Researcher: The target is protein E6 of human papillomavirus 4: MADGRPATLDDFCRRFDISFFDLRLTCIFCSHTVDLADLALFYLKKLSLVFRGNCYYACCSECLRLSALFEQENYFQCSIKAVHLEEIAQKKIKEICIRCICCLRLLDIVEKLDLLYSDETCYLIRGLWRGYCRNCIRKQ

The starting antibody Fv is: VH: QVQLQQWGAGLLKPSETLSLTCAVYGGSIIIHFWSWIRQPPGKGLEWIGEINHFGSTNYNPSLKSRVTMSVDTSKNQFSLKVSSVTAADTAVYFCAREEYLDPYLHVWGKGTTVTVSS VL: QSVLTQPPSASGTPGQRVSISCSGSSSSVSFPNVWWYQQLPGTAPKLLIFDVKQRPSGVPDRFSGSKSGTSASLAISGLRSEDEADYYCAANEQNSNHTVFGTGTKVTVL

Predicted structure:
Amino acid sequence: MADGRPATLDDFCRRFDISFFDLRLTCIFCSHTVDLADLALFYLKKLSLVFRGNCYYACCSECLRLSALFEQENYFQCSIKAVHLEEIAQKKIKEICIRCICCLRLLDIVEKLDLLYSDETCYLIRGLWRGYCRNCIRKQ
Amino acid sequence: QVQLQQWGAGLLKPSETLSLTCAVYGGSIIIHFWSWIRQPPGKGLEWIGEINHFGSTNYNPSLKSRVTMSVDTSKNQFSLKVSSVTAADTAVYFCAREEYLDPYLHVWGKGTTVTVSS
Amino acid sequence: QSVLTQPPSASGTPGQRVSISCSGSSSSVSFPNVWWYQQLPGTAPKLLIFDVKQRPSGVPDRFSGSKSGTSASLAISGLRSEDEADYYCAANEQNSNHTVFGTGTKVTVL
Repeated sequence: MADGRPATLDDFCRRFDISFFDLRLTCIFCSHTVDLADLALFYLKKLSLVFRGNCYYACCSECLRLSALFEQENYFQCSIKAVHLEEIAQKKIKEICIRCICCLRLLDIVEKLDLLYSDETCYLIRGLWRGYCRNCIRKQ
Repeated sequence: QVQLQQWGAGLLKPSETLSLTCAVYGGSIIIHFWSWIRQPPGKGLEWIGEINHFGSTNYNPSLKSRVTMSVDTSKNQFSLKVSSVTAADTAVYFCAREEYLDPYLHVWGKGTTVTVSS
Repeated sequence: QSVLTQPPSASGTPGQRVSISCSGSSSSVSFPNVWWYQQLPGTAPKLLIFDVKQRPSGVPDRFSGSKSGTSASLAISGLRSEDEADYYCAANEQNSNHTVFGTGTKVTVL
């Protein structure tokens, strides 16, 4: 989306020579300043900054959860069993980016392998694959 | 699929408060910014402001002192009030929804004509 | 506050190409993200072009957008009688999420 603009917090901090601890970024959804704990989570999840109205925005954890649900409800494309994912994506599982359907955290290799070996479902939402992470696996 | 239906009083006297409501069907009021735009007879479009489901607002500076927007998430509705109206506030008023993560207004209400009598 | 200026009118005969300009009043207007609306008589505006030149689904390819510097343009090729409408550009005010509409252009098909 942004031509030459930073996409991640890491890239933003480098580009503008700003310490992470000095960041003051507004949430794109609630318009409040994202506190440092939520910015750290945003950073660890490697989420993309949103550029709108010539300003950069992040997302607080509460609004991120709401946006994940909204995207699932409105941008769902298909679902498949994880065992078919490598064939469809034409990549090895470790090369496939999968985010949690609930919290958008990037799944690590162990979580991805768990999807494969536990016959779990993967979801294509807004052009990207989602599955449950270990913290969000739905309980009955 | 998302549809907006809007209503409110269409005839006002000077100094009264304009009050309009927009209801959202086929989607949730959560996540998006919701806008009001007006168009005086024979004139162009004027953005009034936007609101999100938390009640955070952005108003056109030229109108800010007289404008109040609100959201009722339980009814899936958002509203506009313009205080101390004059003949200059006579216009068709539209509600609209911004696209997800973008400022583009893709979904619009059909408009409500408001006339401020002399 | 920034103003987006458009010619008040433009006209052509069926089949012709009509261009509508949109100019910012100062270099402080952000134009990486200009968009356009078509407003048919008696109706609400309809998003015609977004992100300078992208068309929403259902908008014919005879509508095209471009920009240069602080100026943007909408072109209608193969003009048809149904294109008779008002056209508005829009953009964000620099350093805010305030939407600014252009002054509007009435397109007449002769």

Modeller: Every structure here is computed, and every binding outcome is a prediction from a modelled interface, not a measurement.

Researcher: With each chain numbered sequentially, which binds more tightly, the starting baseline or the mutant with heavy p.Phe54Arg and heavy p.Glu98Asp?

Modeller: The baseline, by a wide predicted margin. Heavy Phe54 rests against target Phe29, Cys30 and Cys63, while heavy Glu98 forms a salt bridge with target Arg52. The mutant has no reliable pose. Charge on a nonpolar patch or a shorter acid could each be responsible.

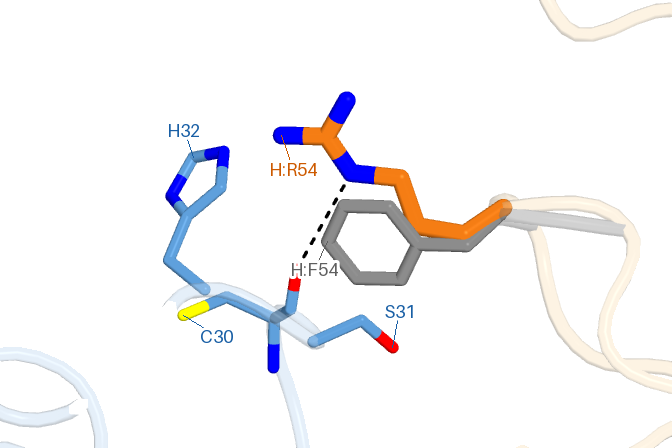
Heavy p.Phe54Arg near target Cys30, Ser31 and His32, old binder overlaid on the new pose, with the old side chain gray, the new orange and target residues blue. Here and below, any dashes link polar atoms that lie close in one sampled model; some don't hold up in repeat predictions, and the text doesn't count them.

Researcher: What do heavy p.Ile31Phe and heavy p.Phe54Gly do to binding?

Modeller: They greatly weaken predicted binding. Heavy Ile31 sits against target Phe29, Leu66, Ser67 and Phe70. The new placement is uncertain; losing the ring at heavy 54 may matter, but neither change is isolated.

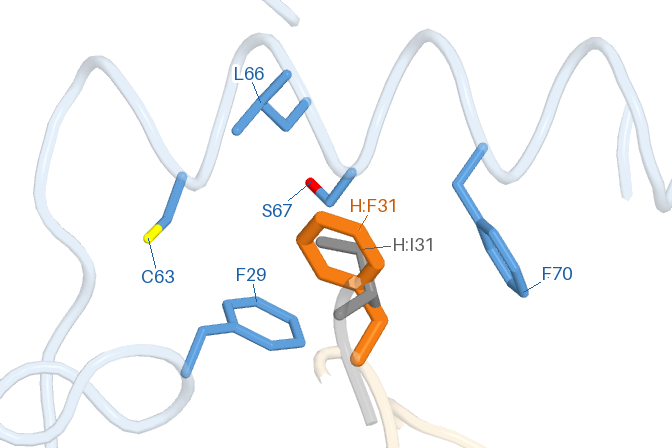
Heavy p.Ile31Phe beside target Phe29, Leu66 and Phe70.

Researcher: Does heavy p.His53Arg with light p.Asn97Gly lose or gain affinity?

Modeller: It loses much of its predicted affinity, and no dependable pose emerges. Heavy His53 has no consistent contact, but light Asn97 hydrogen-bonds to target Tyr57, and glycine has no side chain to offer.

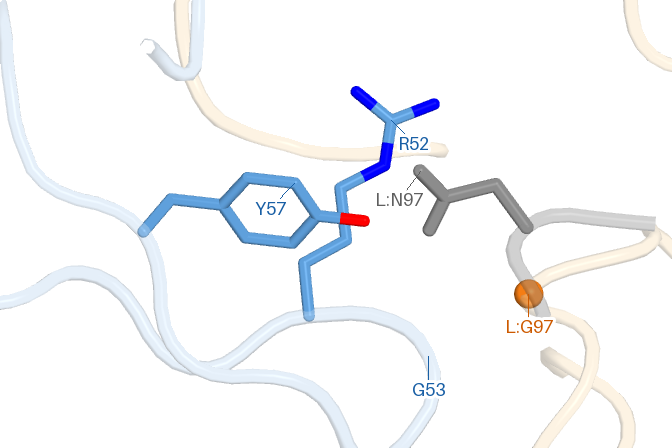
Light p.Asn97Gly with target Arg52, Gly53 and Tyr57.

Researcher: Do heavy p.Leu101Tyr and light p.Gln94Leu make the antibody stick better?

Modeller: No, modelled binding is far worse, with the pose unresolved. Heavy Leu101 lies against target Ile28 and Phe29, where tyrosine may be too bulky. Light Gln94 only grazes target Asn54, though its change could contribute.

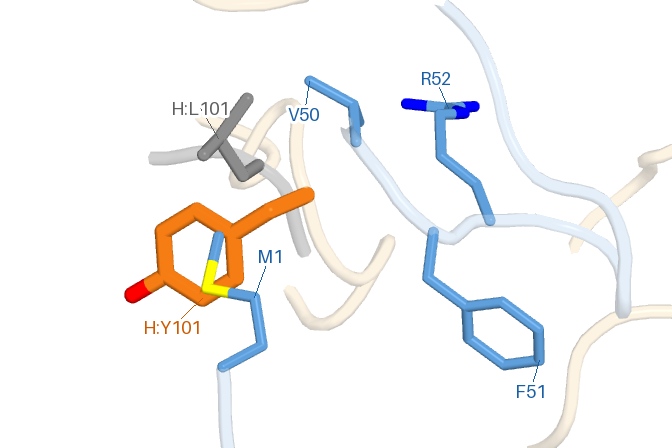
Heavy p.Leu101Tyr near target Val50, Phe51 and Arg52, old binder overlaid on the new pose.

Researcher: Is heavy p.Ile31Met with light p.Ser96Asn affinity-enhancing, reducing or neutral?

Modeller: Neutral in the prediction, so the baseline stays. Methionine, also hydrophobic, covers the same patch as isoleucine, and light 96 remains marginal. Elsewhere, light Asn95 gains a backbone hydrogen bond with target Gly53, while light Asn97 loses its bond to target Tyr57.

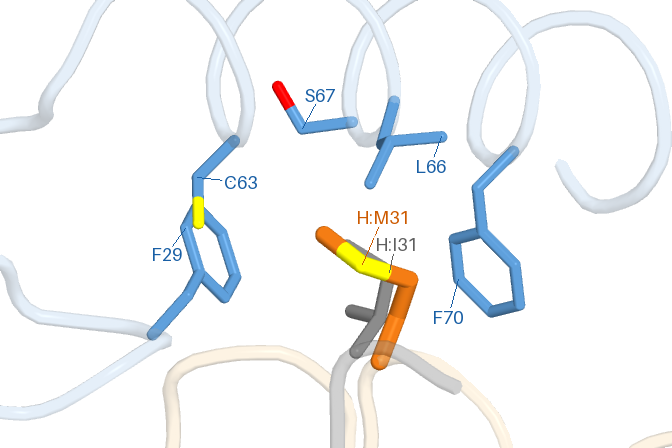
Heavy p.Ile31Met beside target Phe29, Leu66 and Phe70.

Researcher: Which binds more tightly, the baseline or heavy p.Ile31Tyr with heavy p.Pro103Asp?

Modeller: The mutant is predicted to, and becomes the baseline. Heavy Tyr31 brings an aromatic ring to isoleucine's patch. In CDR-H3, heavy Asp103 keeps proline's contact with target Arg52 and adds a hydrogen bond to the backbone of target Gly53. Broader packing and an acid near arginine could both help.

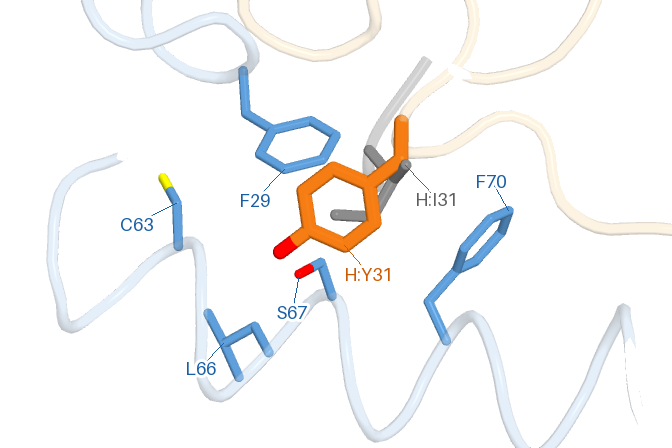
Heavy p.Ile31Tyr beside target Phe29, Leu66 and Phe70.

Researcher: What do heavy p.Tyr100His and light p.Asn97Ile do to binding?

Modeller: Computed binding falls sharply, leaving no trustworthy pose. Heavy Tyr100 touches target Phe29, Phe70, Tyr75 and Arg126 and hydrogen-bonds to target Glu71; light Asn97 bonds to target Arg52 and Tyr57. Histidine probably cannot span that site, and isoleucine's side chain cannot hydrogen-bond.

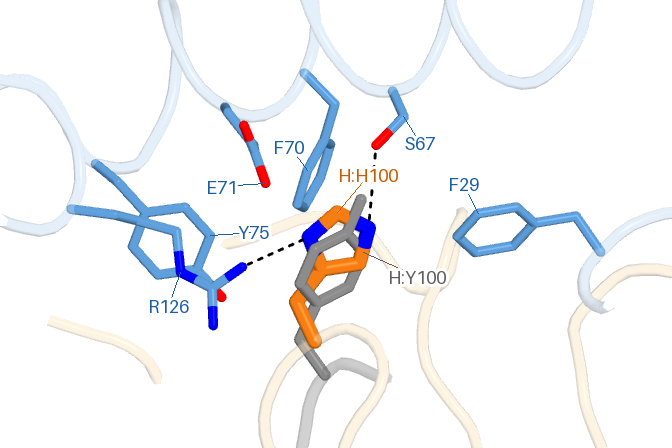
Heavy p.Tyr100His among target Phe29, Phe70, Glu71 and Tyr75.

Researcher: Does light p.Gln94Leu with light p.Asn97Trp lose or gain affinity?

Modeller: A large loss is predicted. Light Gln94 is peripheral, whereas tryptophan may crowd asparagine's place by target Arg52 and Tyr57. Without a credible pose, that remains an inference.

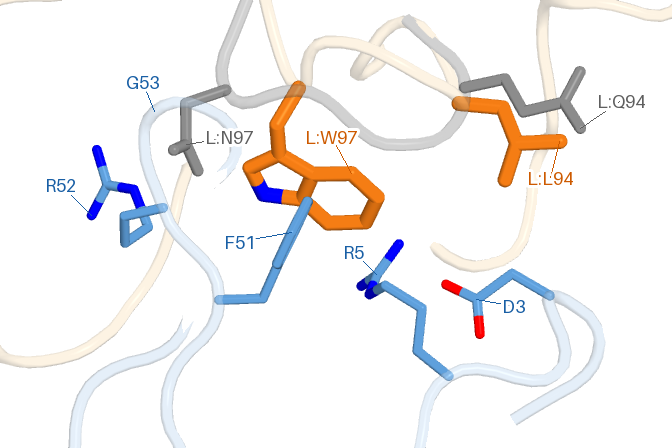
Light p.Asn97Trp and p.Gln94Leu near target Phe51, Arg52 and Gly53, old binder overlaid on the new pose.

Researcher: Does heavy p.Tyr31Ser improve binding?

Modeller: No, predicted binding is far worse, and the placement is uncertain. Small, polar serine presumably cannot cover target Phe29, Leu66 and Phe70 as the ring does. This lone change shows that heavy 31 matters.

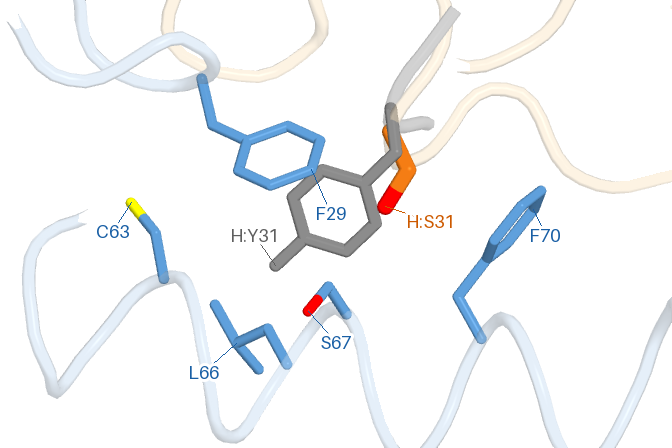
Heavy p.Tyr31Ser beside target Phe29, Leu66 and Phe70.

Researcher: How would you categorise light p.Gln94Asp?

Modeller: As slightly affinity-enhancing in the model, and it joins the baseline. Either residue only brushes target Asn54, and light-chain hydrogen bonds to target Arg52 and Gly53 disappear, so the contacts do not explain the gain.

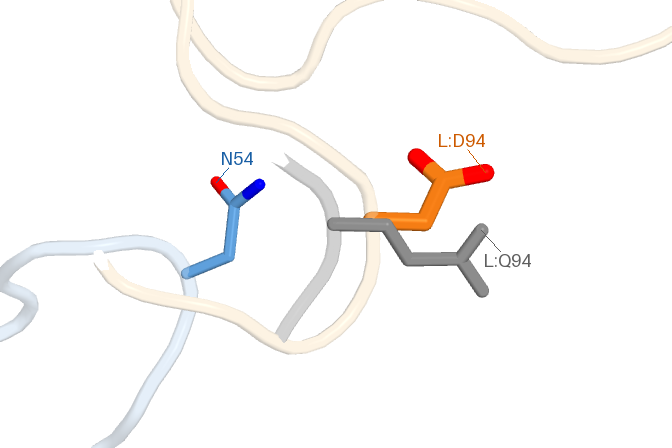
Light p.Gln94Asp beside target Asn54.

Researcher: Which binds more tightly, the baseline or heavy p.Tyr31Ile with heavy p.Asp103Leu?

Modeller: The prediction strongly favors the baseline. Isoleucine reaches the same residues as tyrosine, and leucine still touches target Arg52 but drops the bond to target Gly53. The antibody shifts, and heavy Glu50 loses its salt bridge to target Arg52, suggesting a disturbed polar network.

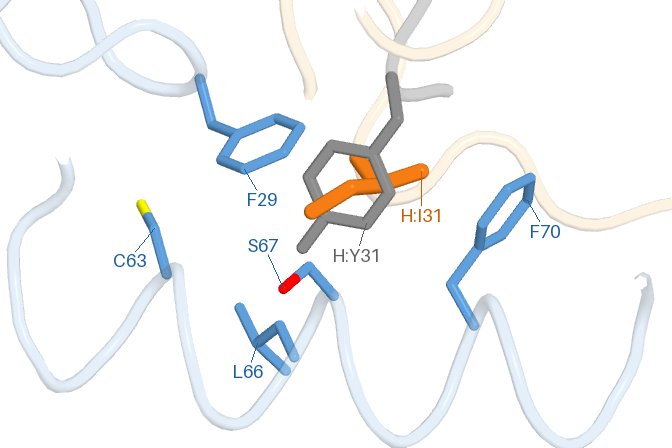
Heavy p.Tyr31Ile beside target Phe29, Leu66 and Phe70.

Researcher: What do heavy p.Tyr31Val and light p.Pro32Asp do to binding?

Modeller: They severely weaken modelled binding, with no clear pose. Valine offers less surface than tyrosine, and aspartate puts charge where light Pro32 meets target Phe51 and Asn54. Either could cost packing.

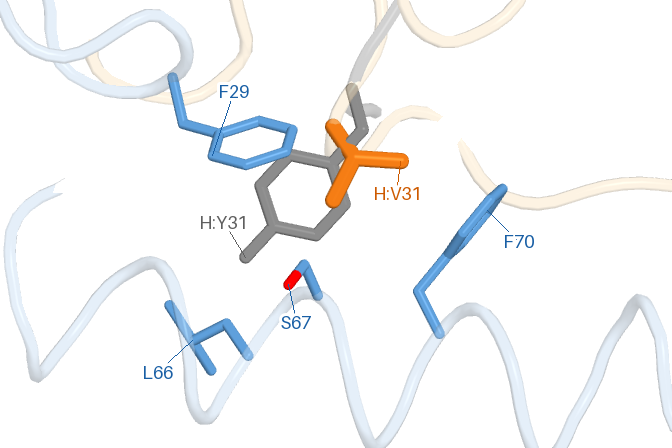
Heavy p.Tyr31Val beside target Phe29, Leu66 and Phe70.

Researcher: Does heavy p.Asp103Asn with light p.Pro32Lys lose or gain affinity?

Modeller: Neither, by prediction, so the baseline stands. In a shifted pose, heavy Asn103 hydrogen-bonds to target Arg52 instead of Gly53, and light Lys32 forms a salt bridge with target Asp3. These may offset lost packing by light Pro32 and heavy Phe54.

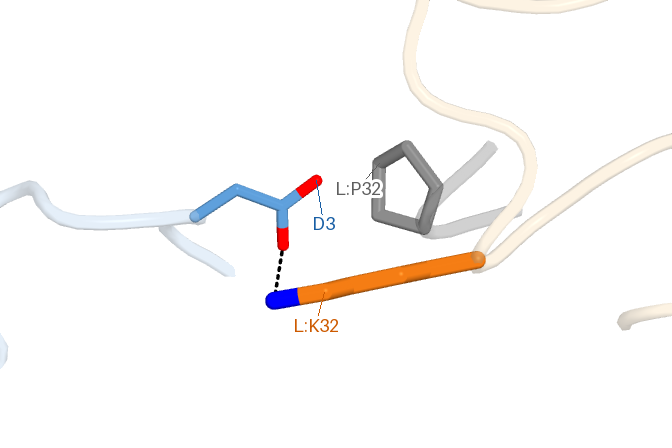
Light p.Pro32Lys near target Asp3, old binder overlaid on the new pose.

Researcher: Does heavy p.Asp103Tyr make the antibody stick better?

Modeller: No, expected binding is much worse, with no convincing pose. The large ring probably fits poorly where compact aspartate meets target Arg52 and bonds to target Gly53.

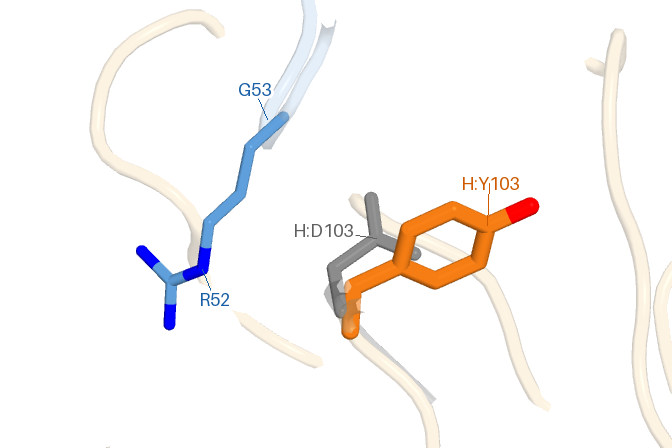
Heavy p.Asp103Tyr with target Arg52 and Gly53.

Researcher: How would you categorise heavy p.Ile30Phe with light p.Asp94Gln?

Modeller: As affinity-enhancing in the prediction, and both carry forward. Heavy Phe30 touches target Phe70 less than isoleucine does, and restored light Gln94 only skims target Asn54. Light Asn97 regains its bond to target Arg52, but the changed residues' own contacts offer no explanation.

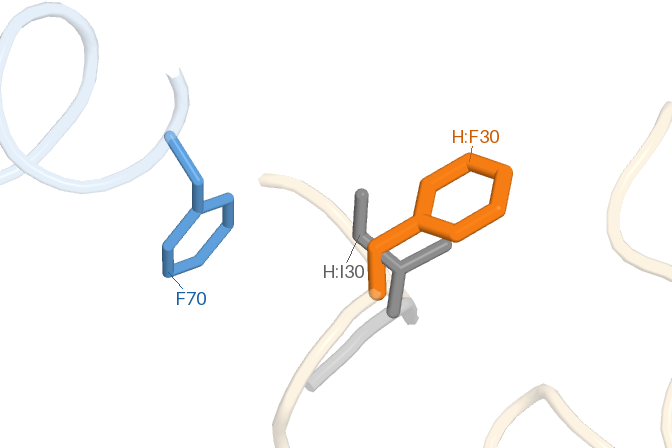
Heavy p.Ile30Phe beside target Phe70.

Researcher: Which binds more tightly, the baseline or heavy p.His32Asn with heavy p.His53Arg?

Modeller: The baseline, as modelled. Heavy His32 hydrogen-bonds to target Tyr75, whereas asparagine hardly reaches it or target Phe70. Heavy 53 has no steady contact either way, so the lost bond is a plausible cause, though not isolated.

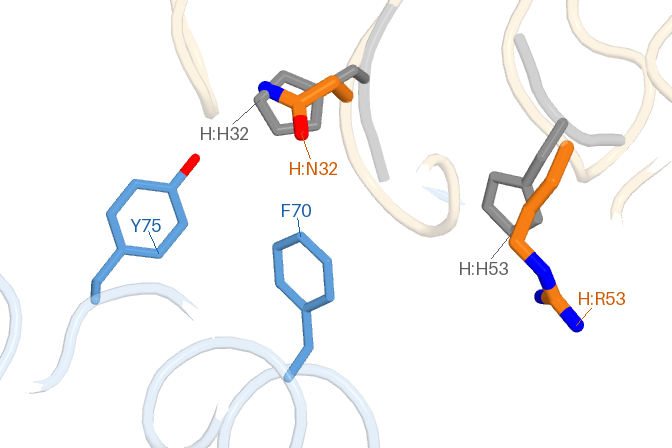
Heavy p.His32Asn and p.His53Arg with target Phe70 and Tyr75.

Researcher: What does light p.Gln94Asp do on this baseline?

Modeller: Nothing notable; predicted binding holds steady, and glutamine stays. Both residues merely graze target Asn54, so the earlier slight gain appears not to be general.

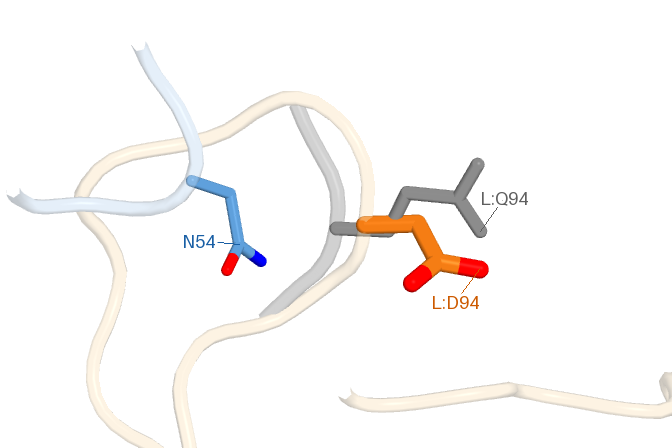
Light p.Gln94Asp next to target Asn54.

Researcher: Which design is best overall?

Modeller: The one carrying heavy p.Ile30Phe, p.Ile31Tyr and p.Pro103Asp with the original light chain. Its predicted binding is far better than at the start, with moderate confidence in the interface.

Its sequence is: VH: QVQLQQWGAGLLKPSETLSLTCAVYGGSIFYHFWSWIRQPPGKGLEWIGEINHFGSTNYNPSLKSRVTMSVDTSKNQFSLKVSSVTAADTAVYFCAREEYLDDYLHVWGKGTTVTVSS VL: QSVLTQPPSASGTPGQRVSISCSGSSSSVSFPNVWWYQQLPGTAPKLLIFDVKQRPSGVPDRFSGSKSGTSASLAISGLRSEDEADYYCAANEQNSNHTVFGTGTKVTVL

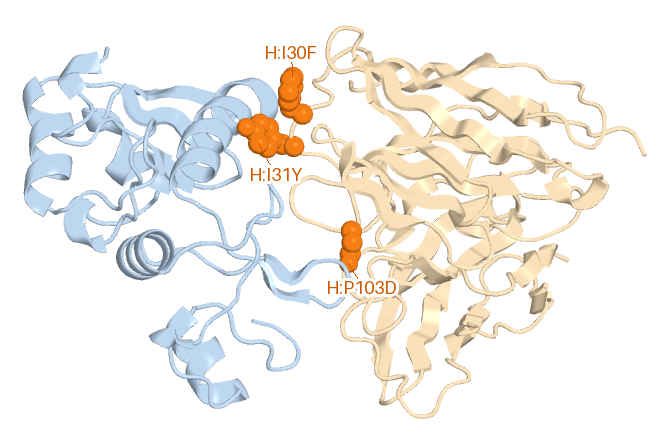
The whole final complex, target pale blue and antibody pale orange, with side chains that differ from the start as orange spheres.

Researcher: What does this target want from a binder?

Modeller: The predictions favor aromatic and hydrophobic cover around target Phe29 and Phe70, supplied by heavy Tyr31, Phe54, Tyr100 and Leu101, with hydrogen bonds from heavy Tyr100 to target Glu71 and heavy His32 to target Tyr75. Around target Arg52, they favor acidic and polar partners: heavy Glu50 and Glu98 for salt bridges, compact heavy Asp103, and light Asn97.

They most clearly disfavor serine at heavy 31 and tyrosine at heavy 103. Replacing heavy Phe54, Tyr100 or Leu101, or light Asn97, also looks risky, although that evidence comes only from paired changes.